Biochemist: The target is a CspA-family cold shock protein from Actinomycetes, and the binder is an 82-residue minibinder.

Target sequence: MGIKGEVIRFDTSRGFGFVSPESGGEDVFVHVNDLLVDEGLISPGTTVEFNVEDGERGLKASDVRLAGGARSAGGSGGKSPADSAGDSDVLTLDELSAEITEALLGAVPTMTGGQVLQARQRLLKLAEEHGWVGR

Starting binder: SRKAMVEWNIQLVVREFAEWYLEQKIKEAGGPELSEYEKEEITQEYMKKLLPEAREYYERMKGSGLSLITIVAAAVLSVLAQ

Co-folded model of the target and the binder:
């Protein structure tokens, strides 16, 4: 008997992800080899049904399948996180870069400049990948 | 829903820095390979520690005019820098 949950993250390039059971509790690891559907149908927010097995390293999902009629949530959540923090338009990459730089220098003064630049670069890449920035 | 979208976005940012932090620790150790499963387990342990701090800080700062990703990054990196 399977349980239902919501896909939290599924990295197709790495071939694994996690689902959150609707009953609550810890997130359950899922490997692409345990999917019964094409991995292209699995994205964050997708409702799935799966069996839980107690593996050596914790809970893992097996026989993962779409929970009929489940909404495809995917990474198509077009609203930028920046829109929800204030009453402003979507930031450009340059505007976000400046915002991040000032915030980290102020909030985390123990970071080296190199660390700030590395962290900023990863954030900007993430924002571009998810459409969180404007032109 | 917007609440669910916000939570999902917080987790994306927290995960990015949990992974980055693990990468730095592996490089410092002179880096024997961890399996992808082992890296994911460690990343999830980092996330368990970081998410409460990120959520709390986001709720406190969400009216400040700063973007979600900036707010969450500042919270996470403050914790990791300690």
């Amino acid at each position: 008997m399977g349980i239902k949950g919501e896909v939290i993250r599924f990295d197709t390039s790495r071939g694994f992800g996690f689902v959150s059971p609707e009953s609550g509790g810890e997130d359950v690891f899922v490997h692409v080899n345990d999917l019964l559907v094409d991995e292209g149908l699995i994205s964050p927010g997708t409702t799935v049904e799966f069996n839980v097995e107690d593996g050596e390293r914790g809970l893992k999902a097996s026989d993962v399948r779409l929970a009929g009629g489940a909404r495809s949530a995917g990474g198509s959540g077009g609203k930028s996180p920046a829109d929800s923090a204030g009453d402003s338009d979507v930031l450009t990459l340059d505007e976000l870069s400046a915002e991040i730089t000032e915030a980290l220098l102020g909030a985390v003064p123990t970071m080296t400049g190199g660390q700030v630049l590395q962290a900023r670069q990863r954030l900007l890449k993430l924002a571009e990948e998810h459409g969180w920035v404007g032109r | 829903s917007r609440k669910a979208m916000v939570e999902w976005n917080i987790q994306l940012v927290v995960r990015e820095f949990a992974e980055w932090y693990l990468e730095q620790k592996i490089k410092e150790a002179g880096g024997p390979e961890l399996s992808e499963y082992e890296k994911e387990e460690i990343t999830q342990e980092y996330m368990k520690k970081l998410l409460p701090e990120a959520r709390e800080y986001y709720e406190r700062m969400k009216g400040s005019g700063l973007s979600l990703i900036t707010i969450v990054a500042a919270a996470v990196l403050s914790v990791l820098a300690q």

Where does the binder sit?

Structural biologist: Its first and third helices lie against a helical region of the target, where nonpolar Leu96, Leu104, Leu123 and Trp132 mix with charged Glu99 and Arg122. In the starting model, its second helix also reaches target Phe16 and Phe18. All structures and binding outcomes here are computed, not measured.

Biochemist: Call the best design so far the parent sequence. What happens to binding with L66V?

Structural biologist: It is predicted to stay roughly unchanged. Binder Leu66, in the loop before helix 3, rests against target Glu99, and the shorter valine does too. The parent sequence stays.

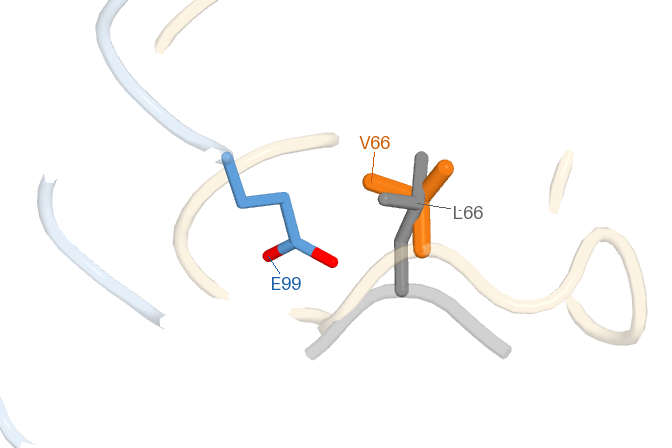
L66V beside target Glu99, with the old side chain gray, the new one orange and the target's residues blue. Each close-up shows one of several predicted models, with close polar atoms joined by dashes; some don't hold up in repeat predictions, and the text doesn't count them.

Biochemist: Does R15D+A73M weaken binding?

Structural biologist: Yes, the prediction is far weaker, so neither edit is kept. In the parent sequence, Arg15 on helix 1 lies by the like-charged target Arg9, and Ala73 on helix 3 touches target Leu123. The mutant cannot be placed reliably, so its contacts are unknown. Methionine may be too large for alanine's space, but either edit could be responsible.

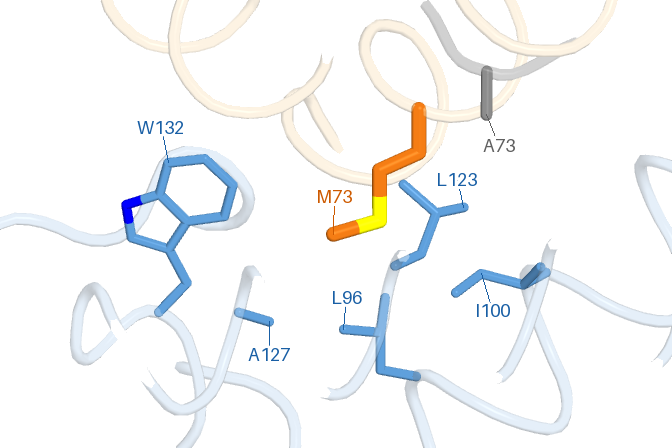
A73M laid onto the earlier pose, with target Leu96, Ile100, Leu123, Ala127 and Trp132.

Biochemist: Does A81F favour binding or disfavour it?

Structural biologist: The prediction favours it, and this mutant becomes the parent sequence. Binder Ala81, near the end of helix 3, only grazes target Val108 and Thr110. Phenylalanine packs against target Met111 and Gln115, and its backbone hydrogen-bonds to Thr110. The ring probably covers surface that a methyl group cannot reach. The binder also shifts, bringing its Val13 onto target Leu123 and its Trp20 onto target Ala119, while its Ala73 leaves Leu123.

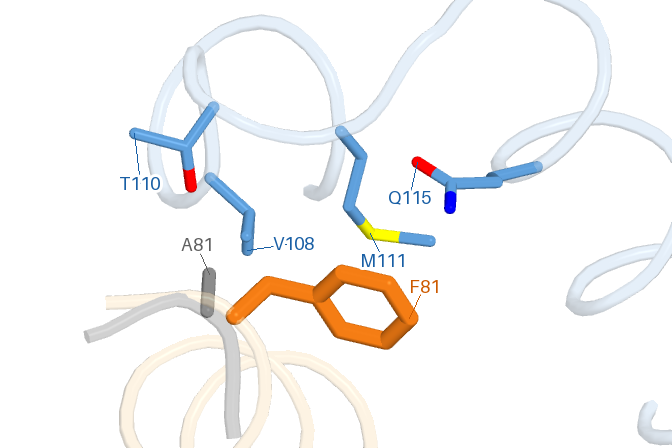
A81F with target Val108, Thr110, Met111 and Gln115.

Biochemist: Can you tell me whether W8R+N9R improves or worsens binding?

Structural biologist: It improves predicted binding, and both helix 1 edits carry forward. In the current parent sequence, Trp8 has no consistent contact, and its replacement only brushes target His130. Binder position 9 lies against target Trp132 before and after. Arginine's long, positive side chain can suit an aromatic face, but the binder moves and the contacts hardly differ, so neither edit can take the credit.

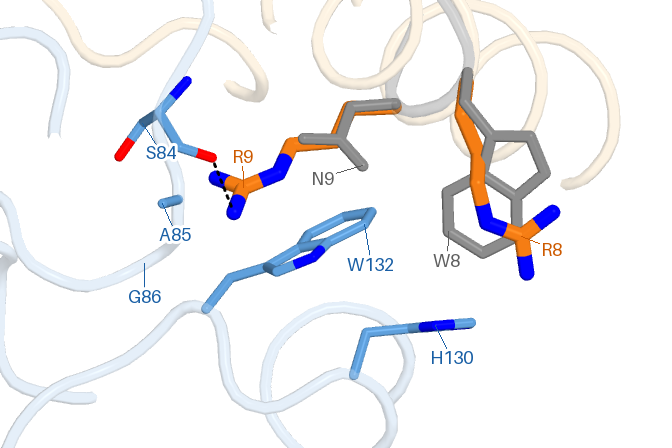
W8R+N9R with target Ser84, Ala85, Gly86, His130 and Trp132.

Biochemist: Relative to the parent sequence, would L66K be expected to raise or lower binding?

Structural biologist: Neither, most likely, so it is not kept. The binder shifts, but lysine leans on target Glu99 as leucine does. Despite the opposite charges, no salt bridge appears.

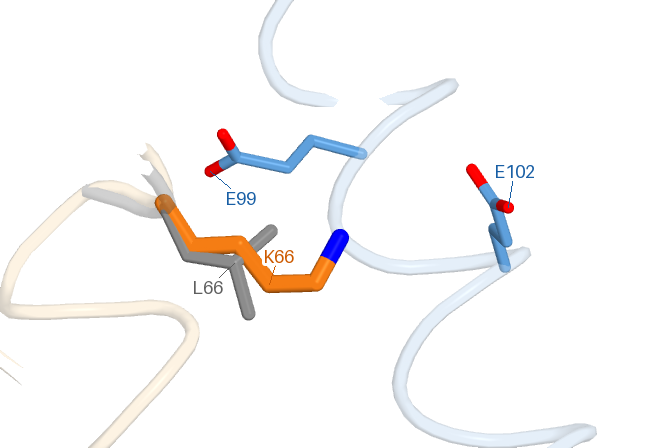
L66K with target Glu99 and Glu102.

Biochemist: What happens if we go with L66P?

Structural biologist: Predicted binding is about the same, and leucine stays. Proline keeps the contact with target Glu99, so the loop seems to tolerate its rigid ring. Elsewhere, binder Thr70 gains target Ile100, while binder Leu77 loses target Val108.

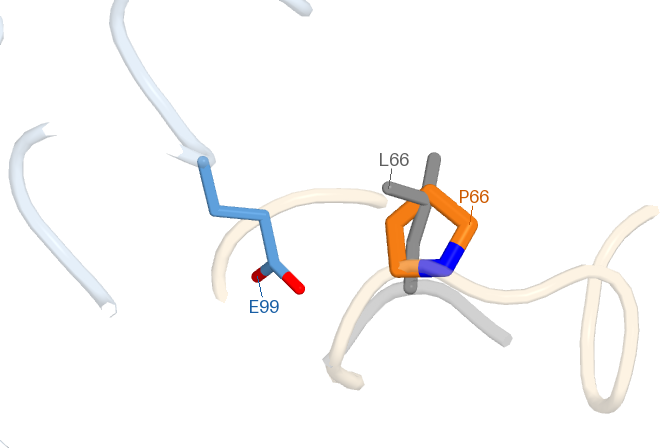
L66P with target Glu99.

Biochemist: Does E16A+S78P weaken binding?

Structural biologist: Yes, the predicted loss is large, and the pair is dropped. Binder Glu16, on helix 1, forms a salt bridge with target Arg122 and packs against both it and Leu126. Alanine keeps only the packing on Arg122. On helix 3, binder position 78 skims target Ala107 and Val108 either way. The binder shifts and its Glu19 pairs with Arg122, but among other rearrangements its Val13 leaves target Leu123 and its Phe17 leaves target Ala119. The missing charge could be the cause, as could proline's tendency to disrupt helices.

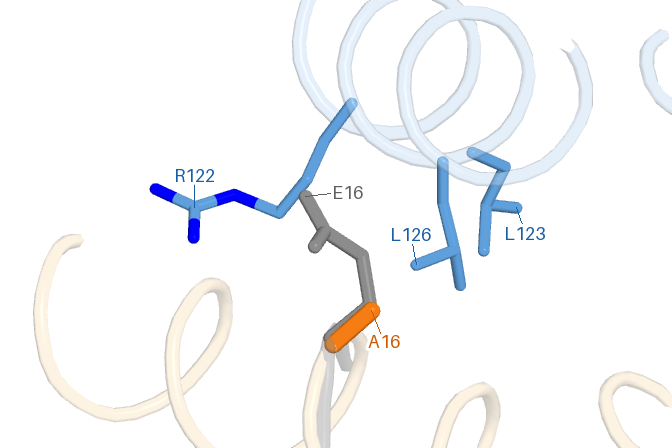
E16A with target Arg122, Leu123 and Leu126.

Biochemist: Does F17Y favour binding or disfavour it?

Structural biologist: Neither, the prediction suggests, so the parent sequence stands. Binder Phe17, on helix 1, sits against target Ala119 and Leu123. Tyrosine keeps both and adds a hydrogen bond to the Ala119 backbone. That bond may only repay the cost of taking the hydroxyl out of water.

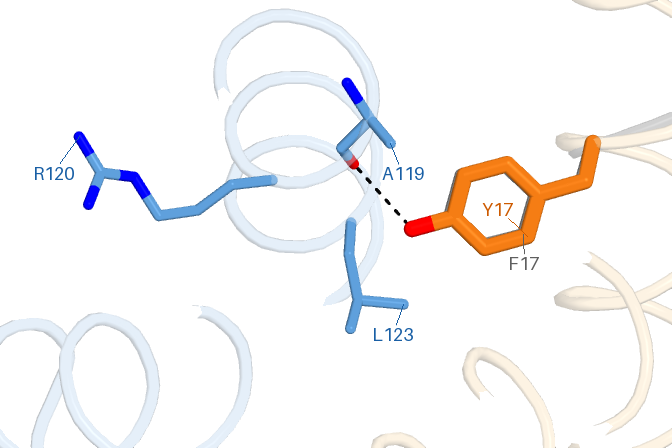
F17Y with target Ala119, Arg120 and Leu123.

Biochemist: Can you tell me whether K3A+E16Y improves or worsens binding?

Structural biologist: It greatly worsens predicted binding and is not kept. Binder position 3, early in helix 1, has no lasting contact in either form. Binder Tyr16 still packs against target Arg122 and Leu126, but cannot make glutamate's salt bridge. The binder moves, and its Trp20 loses target Met111 and Gln115 along with the hydrogen bond to Gln118. Both mutants lacking Glu16 fare badly, which suggests its charge matters, although each carries a second edit.

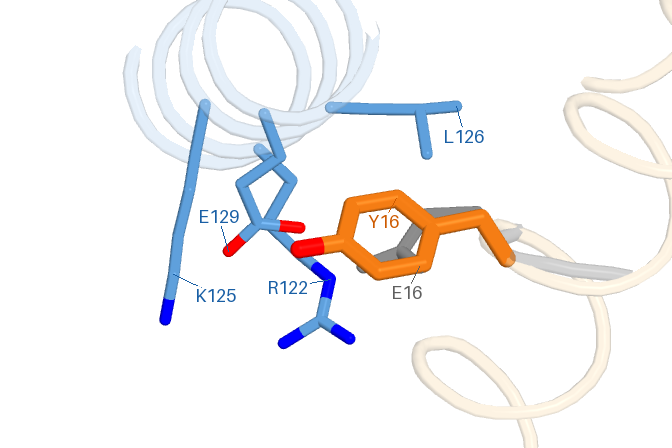
E16Y with target Arg122, Lys125, Leu126 and Glu129.

Biochemist: Would F17L be expected to raise or lower binding relative to the parent sequence?

Structural biologist: It is expected to raise it, and the edit carries forward. Leucine keeps phenylalanine's contact with target Leu123 but gives up Ala119. As the binder resettles, its Gln24 hydrogen-bonds to target Gln118 and its Phe81 reaches target Val108, though its Val13 leaves Leu123. A smaller nonpolar side chain may let the helices seat better than either aromatic ring does.

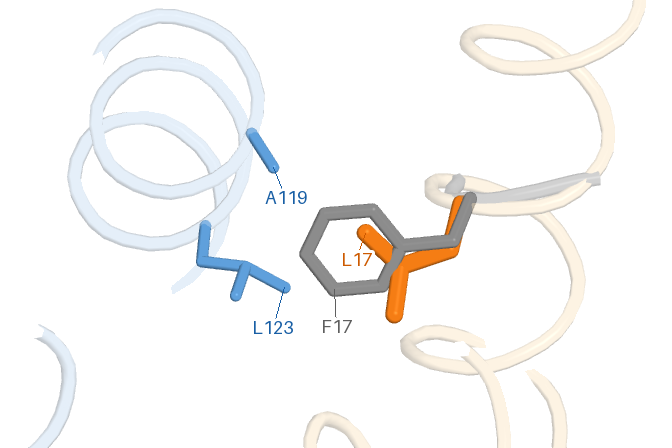
F17L with target Ala119 and Leu123.

Biochemist: What happens to binding with W20F+E33K?

Structural biologist: Very little in the prediction, so neither edit stays. Binder Trp20, on helix 1, spreads over target Met111, Gln115, Gln118, Ala119 and Arg122. Phenylalanine loses Met111 and the hydrogen bond to Gln118, but keeps the rest. Binder loop position 33 has no regular target partner with either charge. The binder shifts, and new hydrogen bonds from its Gln24 to target Gln115 and its Ser78 to the target Ala107 backbone may compensate.

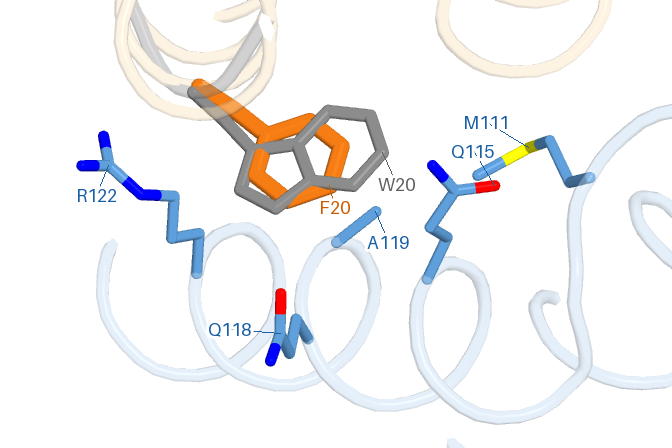
W20F with target Met111, Gln115, Gln118, Ala119 and Arg122.

Biochemist: Does F81Y weaken binding?

Structural biologist: No, modelled binding looks unaffected, and phenylalanine stays. With the binder repositioned, tyrosine loses target Val108 but retains the packing on Met111 and Gln115 and the backbone hydrogen bond to Thr110. The shared ring seems to be what counts.

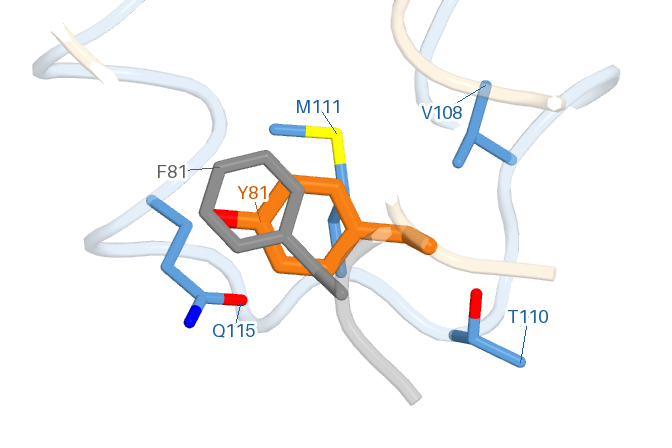
F81Y with target Val108, Thr110, Met111 and Gln115.

Biochemist: Does I69Q favour binding or disfavour it?

Structural biologist: Neither, as computed, so it is not adopted. Binder Ile69, early in helix 3, nestles against target Leu96, Leu123 and Trp132. Glutamine keeps only Trp132 as the binder shifts. Losing nonpolar packing usually has a cost, and the contacts don't explain its absence here.

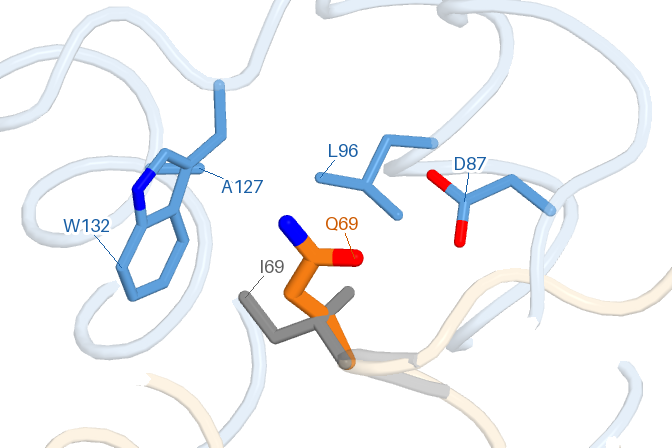
I69Q with target Asp87, Leu96, Ala127 and Trp132.

Biochemist: Can you tell me whether S67R improves or worsens binding?

Structural biologist: The prediction looks neutral, so serine stays. Binder Ser67, in the loop, hydrogen-bonds to target Glu99 through both backbone and side chain. Arginine keeps the backbone bond, forms a salt bridge with Glu99 and reaches target Leu91 and Leu96. The shifted binder also gains packing on target Ile100 and Leu123, while its Trp20 loses target Met111. Immobilising a long, flexible side chain may offset the gains.

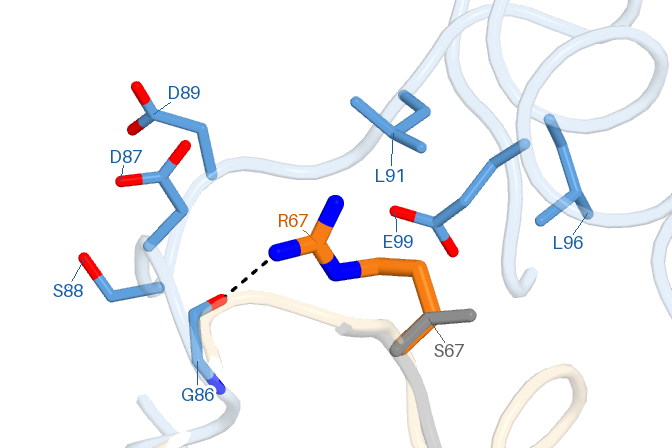
S67R with target residues including Leu91, Leu96 and Glu99.

Biochemist: Relative to the parent sequence, would R15V+I69V raise or lower binding?

Structural biologist: It is predicted to do neither, and the parent sequence stands. Binder Arg15 has no persistent target contact in this background, and neither does its replacement. Binder Val69, a carbon shorter than isoleucine, holds target Leu123 and Trp132 but loses Leu96, and the binder shifts.

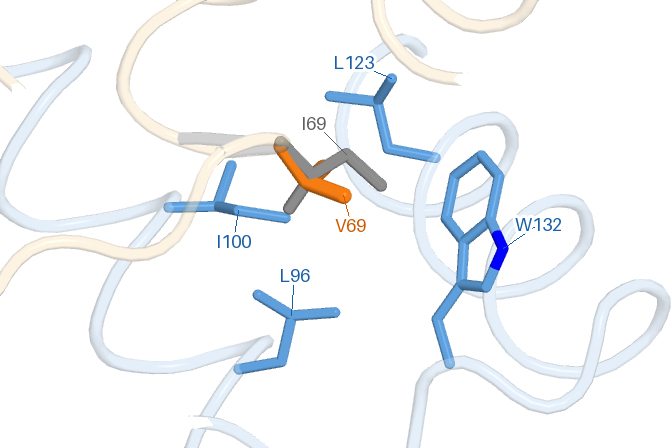
The I69V edit of this pair, with target Leu96, Ile100, Leu123 and Trp132.

Biochemist: What happens with I69V alone?

Structural biologist: Predicted binding is roughly unchanged, so isoleucine stays. Valine again loses target Leu96 and keeps Leu123 and Trp132, while binder Arg15 and Tyr37 pick up target Phe18 and Phe29, respectively. This suggests that the paired mutant hides no large opposing effects.

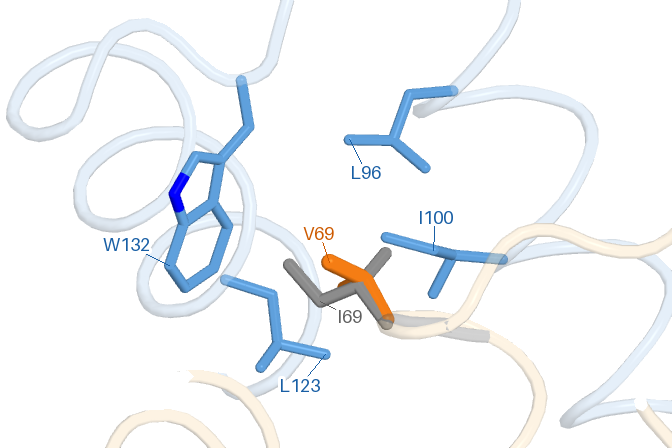
I69V with target Leu96, Ile100, Leu123 and Trp132.

Biochemist: Which design is best overall?

Structural biologist: The one carrying W8R+N9R+F17L+A81F. It is predicted to bind far better than the start, and its interface is modelled with confidence.

Its sequence is: SRKAMVERRIQLVVRELAEWYLEQKIKEAGGPELSEYEKEEITQEYMKKLLPEAREYYERMKGSGLSLITIVAAAVLSVLFQ

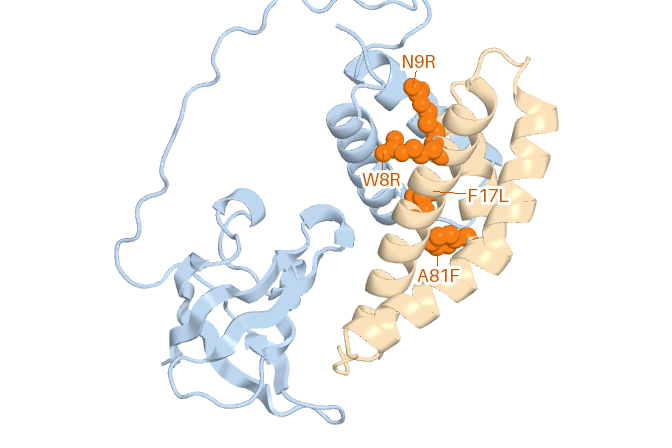
The whole final complex, with the target pale blue, the binder pale orange and the side chains of W8R+N9R+F17L+A81F as orange spheres.

Biochemist: So what does this target want from a binder?

Structural biologist: The predictions favour nonpolar packing across its helical region, with polar partners for its Arg122 and Glu99. On binder helix 1, that means acidic Glu16 and Glu23 facing target Arg122, leucine rather than a ring at 17 against target Leu123, and an aromatic residue at 20 over target Gln118 and Ala119. Binder Leu12 and Val13 cover target Trp132, and the arginines at 8 and 9 are favoured as a pair.

Further along, binder Ser67 and Thr70 hydrogen-bond to target Glu99, while binder Leu77 and an aromatic residue at 81 cover the patch around target Met111. Binder positions 66, 67 and 69 tolerate the replacements tried, and an added hydrogen bond or salt bridge does not automatically raise predicted binding. The predictions argue against removing the binder's charge at 16, putting a bulky residue at 73 or aspartate at 15, and placing proline within helix 3, though each of those cautions rests on mutants with paired edits.